# Designing a nanobody against a Vibrio acyl-CoA synthetase

The target is a Vibrio protein annotated as an acyl-CoA synthetase, and the sequence used here may be just one domain of it.

Target: MNKLSTIFLTSVLSIVSTQALAHPLERLIEKNTTLYTESTESKESAYEEAMSMLTELKASSSIELKQQLDVYAINLVHKSISLDEGTYITAQEYMNEEGELLYKGVLNVAYQYLQLESNR

Starting nanobody: QVQLVESGGGLVQPGGSLRLSCVDSRSFSSKYAQNWYRQAPGKERELVAALISPTFTKYADSVKGRFTISRDNAKNTVYLQMRDLKPEDTAVYYCNLYSPIRREYGPWGQGTQVTVSS

The site is a mostly helical, glutamate-rich surface running from target E44 to Q68, together with the nearby L35 to E38 segment. Numbering is sequential along each chain and follows no antibody scheme. All structures and binding changes come from prediction, not laboratory measurement.

Each round mutates the nanobody and compares the result with the working design, the best so far.

## Round 1: K58N

Binder K58, in CDR2, lies against target E48 and forms a salt bridge with it. Changing it to asparagine is predicted to destabilize the complex, and the mutation is dropped. The variant has no reliably modelled binding mode. Asparagine is shorter and neutral, so the likely cost is the lost charge pairing with this acidic surface.

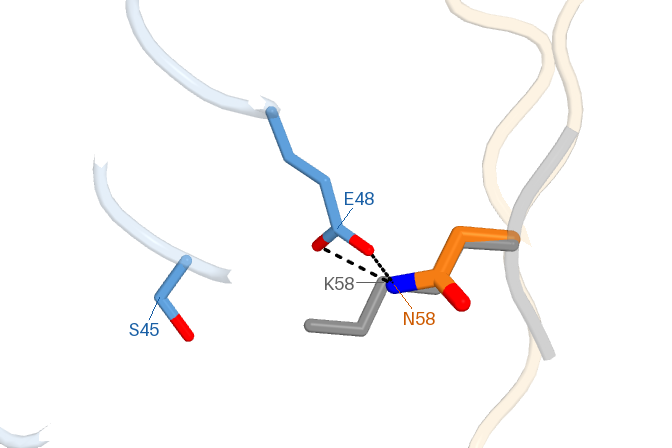
K58N near target S45 and E48, with the old side chain in gray, the new one in orange and target residues in blue. Each close-up shows one of several predicted models, with close polar atoms joined by dashes; the text counts only contacts that most of the models share.

## Round 2: A33V/I52V/P54E

Binder I52 rests on target E48, M51 and S52, while binder A33 and P54 only graze target S52 and T55, respectively. Computed binding goes up sharply, and this becomes the working design.

V33 still grazes target S52, V52 only brushes target E48 and S52, and E54 makes no lasting contact. Elsewhere, binder K58 stops packing against E48, and the backbone of binder I101 gains a hydrogen bond to target E56. The nanobody may be seated better, but no single mutation can be credited.

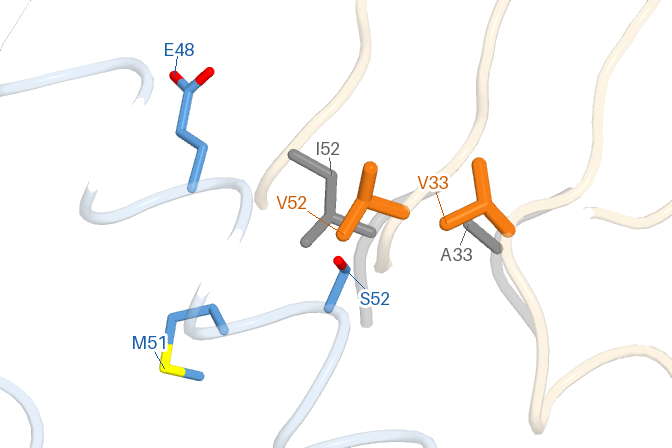
I52V and A33V, shown with target E48, M51 and S52.

## Round 3: K31V/R103L

Binder K31, in CDR1, touches target E56, A59 and S60 and pairs with E64. Binder R103, in CDR3, forms a salt bridge with target E38 and a hydrogen bond to the Y36 backbone. The pair of mutations is predicted to be very damaging and is discarded. No dependable complex emerges, plausibly because hydrocarbon side chains can replace neither salt bridge.

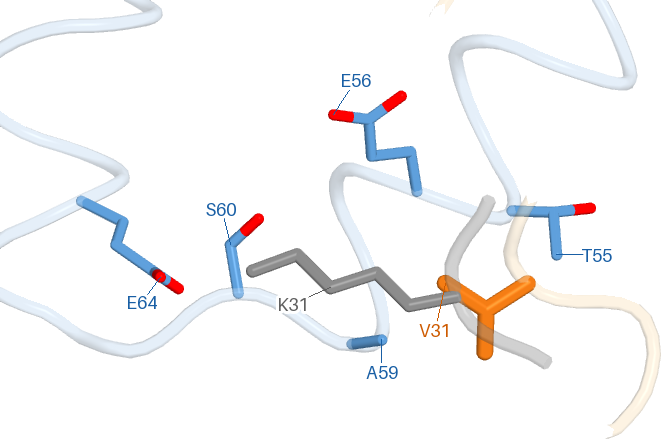
K31V beside target T55, E56, A59, S60 and E64.

## Round 4: S53T

Binder S53, in CDR2, has no steady target contact in the working design. Threonine comes out ahead in the prediction and is kept. T53 packs against target M51 and S52, and binder K58 gains a salt bridge to target E49. The added methyl group probably fills a little space against the helix while preserving the hydroxyl.

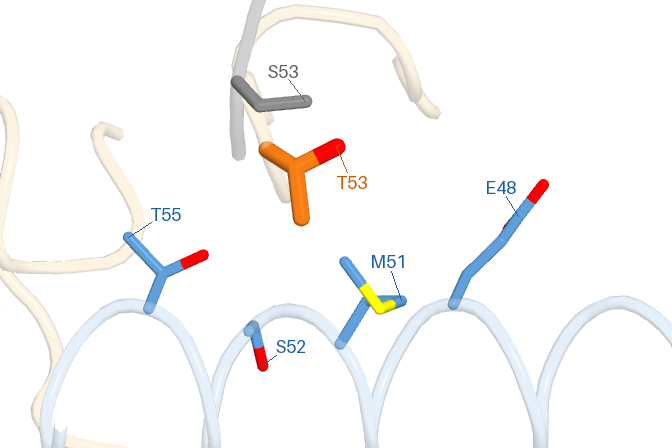
S53T with target E48, M51, S52 and T55.

## Round 5: Y32E

Binder Y32, in CDR1, leans on target E56. With glutamate here, computed binding goes down steeply, so tyrosine stays. E32 puts a negative charge close to E56, and repulsion, along with loss of the ring's packing, probably outweighs a new contact between binder F56 and target E44.

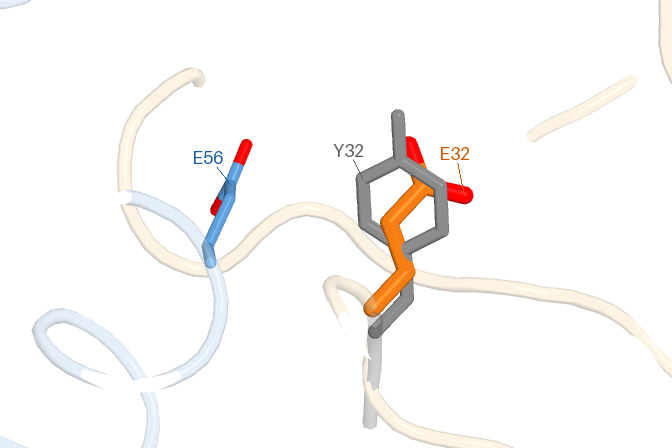
Y32E next to target E56.

## Round 6: F28N

Binder F28, in CDR1, makes no consistent contact with the target. Asparagine is predicted to be tolerated, with essentially no change, and the working design keeps F28. N28 does not engage the target either, which suggests that this side chain contributes little to the interface.

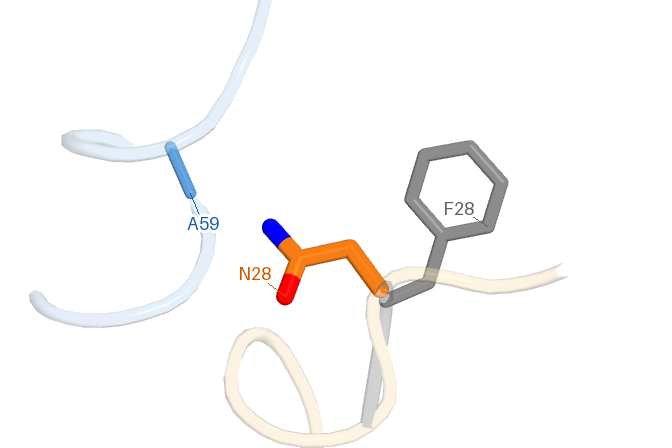
F28N in the vicinity of target A59.

## Round 7: S99E/P100T/R102G

In CDR3, binder S99 hydrogen-bonds to target E56, P100 sits on target S52 and M53, and R102 has no regular partner. The triple mutant falls far behind in the prediction and is set aside. Its placement on the target is uncertain. E99 would bring like charge toward E56, while losing proline and adding glycine could loosen the loop, but these effects cannot be separated.

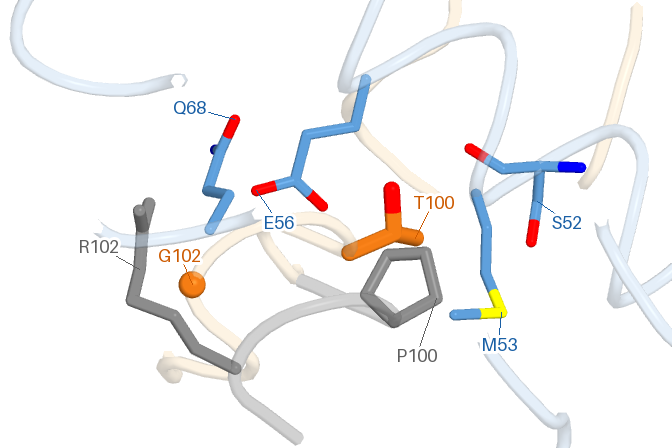
P100T and R102G, overlaid on the earlier design's pose, with target S52, M53, E56 and Q68.

## Round 8: I101R

Binder I101, in CDR3, nestles among target M53, E56, L57 and Q68, with its backbone hydrogen-bonded to E56. Arginine is predicted to destabilize the complex severely and is rejected. The model cannot settle on a bound arrangement. Although the target is acidic, this patch includes methionine and leucine, which probably suit a compact hydrophobic group better than a long, charged one.

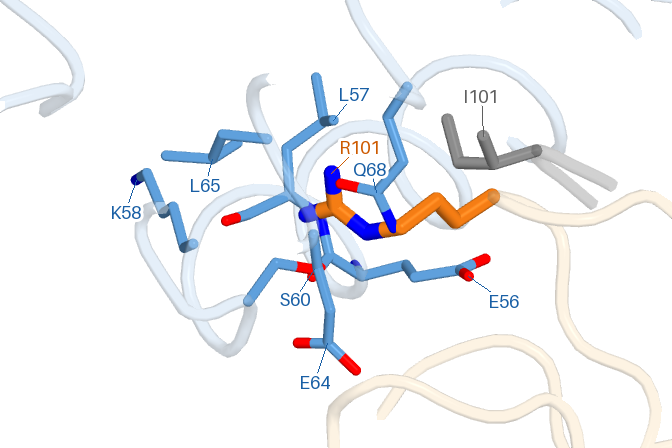
I101R, overlaid on the earlier design's pose, with target E56, L57, K58, S60, E64, L65 and Q68.

## Round 9: K31V/V52T/R103N

Binder K31 and R103 hold their salt bridges to target E64 and E38, and binder V52 now rests on target E48. Computed binding drops heavily, and the working design stands. No trustworthy pose is found. As in round 3, both positive charges are gone, which may be explanation enough and leaves the effect of V52T unknown.

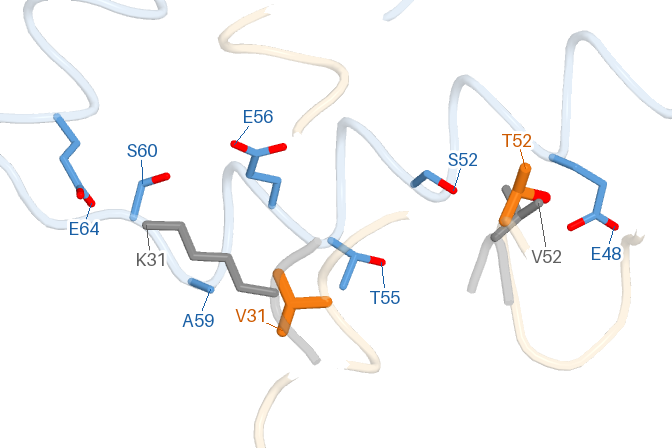
K31V and V52T with target E48, S52, T55, E56, A59, S60 and E64.

## Round 10: S99R

Binder S99 offers its small hydroxyl side chain to target E56. Arginine comes out far behind in the prediction, so serine remains. The variant cannot be placed with confidence. Arginine could in principle pair with E56, so the result suggests that size and hydrogen-bond geometry matter more here than complementary charge.

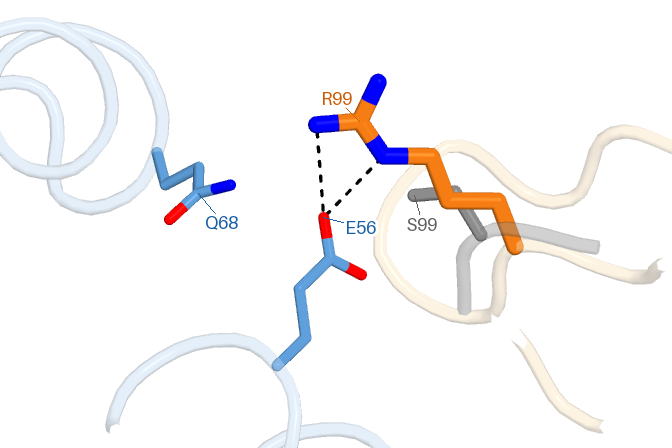
S99R near target E56 and Q68.

## Round 11: V52H/R103K

Binder V52 contacts target E48, and binder R103 engages target Y36 and E38. This combination is predicted to be damaging and is not adopted.

K103 preserves both the salt bridge and the backbone hydrogen bond. H52 gains a hydrogen bond to target S52, but its neighbor T53 loses its packing on target M51 and S52. The bulkier histidine may push CDR2 out of place, though neither mutation is tested alone.

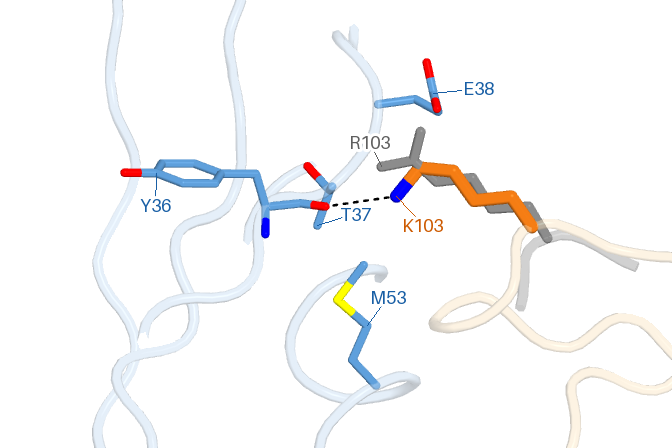
R103K with target Y36, T37, E38 and M53.

## Round 12: T57A/Y105D

Neither binder T57, in CDR2, nor Y105, in CDR3, holds a steady contact with the target. The two mutations together are predicted to be advantageous and join the working design.

The new residues make no steady contacts either. However, binder V52 now also touches target E49, and binder T53 adds packing and a hydrogen bond to target E48. The benefit appears indirect, perhaps through a shift of CDR2, and the contacts do not reveal which mutation is responsible.

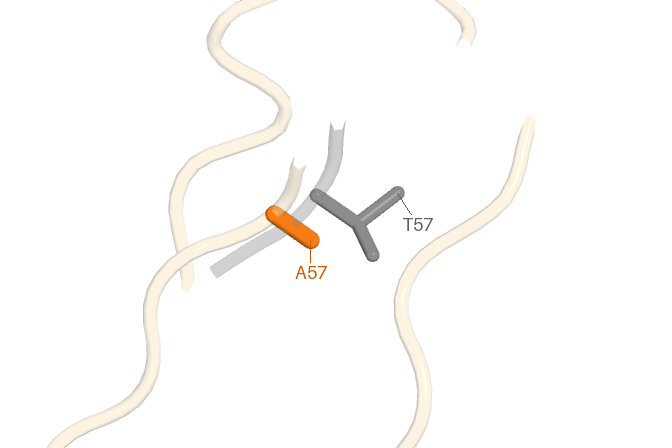
T57A, with no target residue close enough to be drawn.

## Round 13: T53D/S99I

Binder T53 hydrogen-bonds to target E48 and packs on E48, M51 and S52, while binder S99 bonds to target E56. Computed binding goes down sharply, and both mutations are discarded. The bound geometry becomes uncertain. Aspartate would face the like-charged E48, and isoleucine has no hydroxyl for E56, so either could be at fault.

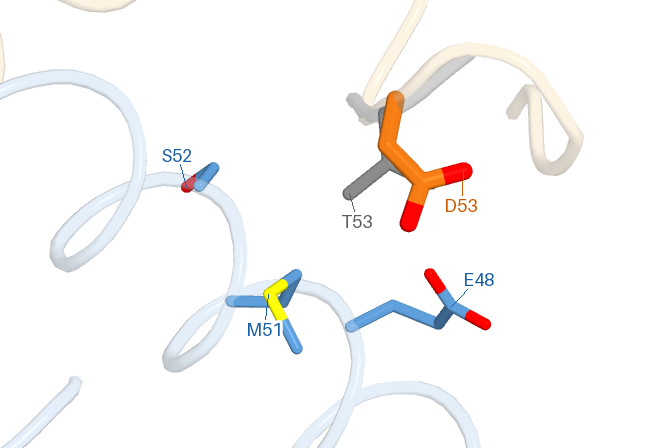
T53D, overlaid on the earlier design's pose, with target E48, M51 and S52.

## Round 14: V52S

Binder V52 lies against target E48 and E49. Serine is predicted to destabilize the complex greatly, so valine is retained. No convincing docking remains. Valine probably covers the hydrocarbon portions of these glutamates and supports CDR2 in a way that the smaller, polar serine cannot.

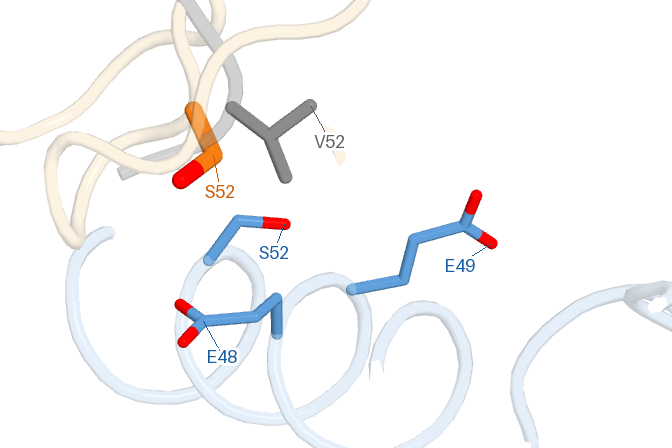
V52S, overlaid on the earlier design's pose, with target E48, E49 and S52.

## Round 15: K31N/I101H

Binder K31 touches target E56 and A59 and pairs with E64, and binder I101 occupies the patch around target M53 and L57. The variant comes out far behind in the prediction and is dropped. It yields no reliable complex, perhaps because it gives up a salt bridge and an aliphatic contact at once.

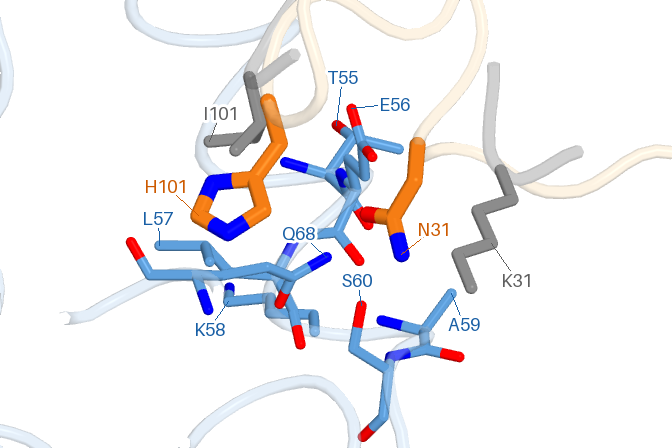
I101H and K31N, overlaid on the earlier design's pose, with target T55, E56, L57, K58, A59, S60 and Q68.

## Round 16: I101S

Binder I101 spans target M53, E56, L57 and Q68. Serine is predicted to be highly damaging and is not carried forward. Again the pose is unresolved. Serine could still make the backbone hydrogen bond, so this result, together with I101R, points to isoleucine's hydrophobic shape as the important feature.

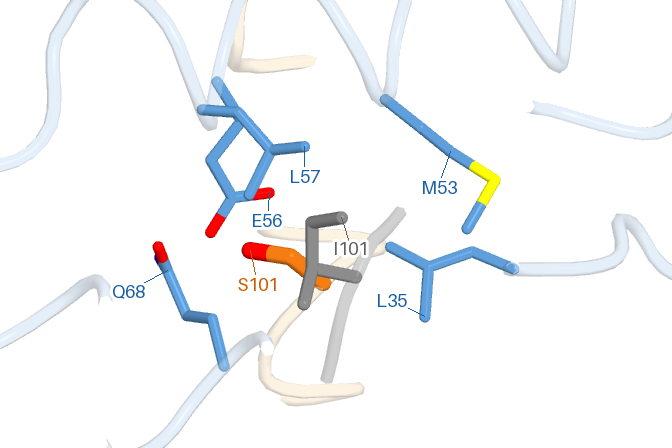
I101S, overlaid on the earlier design's pose, with target L35, M53, E56, L57 and Q68.

## Round 17: Y32H/S99H

Binder Y32 and S99 both meet target E56, one by packing and the other by a hydrogen bond. With two histidines, computed binding falls a long way, and the working design is unchanged. The model gives no dependable placement. Both contacts with E56 may be disturbed, and crowding at position 99 would be consistent with the other, larger residues tried there.

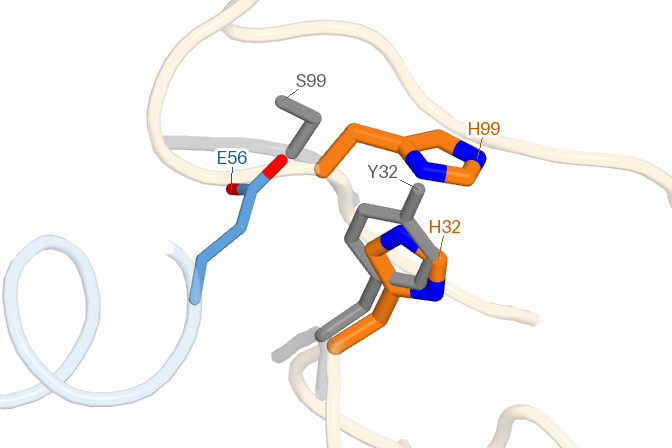
Y32H and S99H around target E56.

## The final design

The best design is the one from round 12, carrying A33V/I52V/S53T/P54E/T57A/Y105D. It comes out far ahead of the starting nanobody in the prediction, with a confidently modelled interface.

Final nanobody: QVQLVESGGGLVQPGGSLRLSCVDSRSFSSKYVQNWYRQAPGKERELVAALVTETFAKYADSVKGRFTISRDNAKNTVYLQMRDLKPEDTAVYYCNLYSPIRREDGPWGQGTQVTVSS

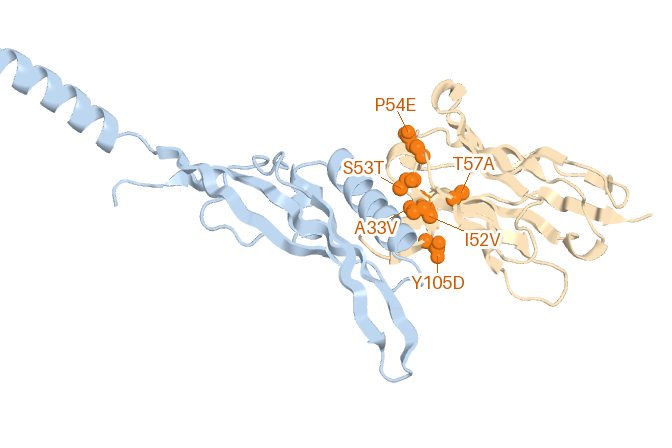
The whole final complex, with the target in pale blue, the binder in pale orange and side chains that differ from the start as orange spheres.

## What this target wants from a binder

The predictions favor a close fit around target E56, with tyrosine at binder position 32, a small hydrogen-bonding serine at 99 and a hydrophobic isoleucine at 101 reaching target M53 and L57. Binder P100 adds packing on target S52 and M53, though it is never tested alone.

Along the target helix from E44 to S52, they favor a compact, nonpolar valine at binder position 52 and a threonine at 53 that both packs and hydrogen-bonds, with binder F56 lying alongside. Around this core, binder K31, K58 and R103 pair with target E64, E49 and E38. Only K58 is mutated by itself, so the case for the other two charges rests on combined changes.

The predictions argue against placing acidic residues directly opposite the target's glutamates, removing those salt bridges, enlarging position 99, or putting polar residues at 52 or 101. Positive charge appears useful only where it fits, while acidic residues away from direct contact, such as binder E54 and D105, can be accommodated.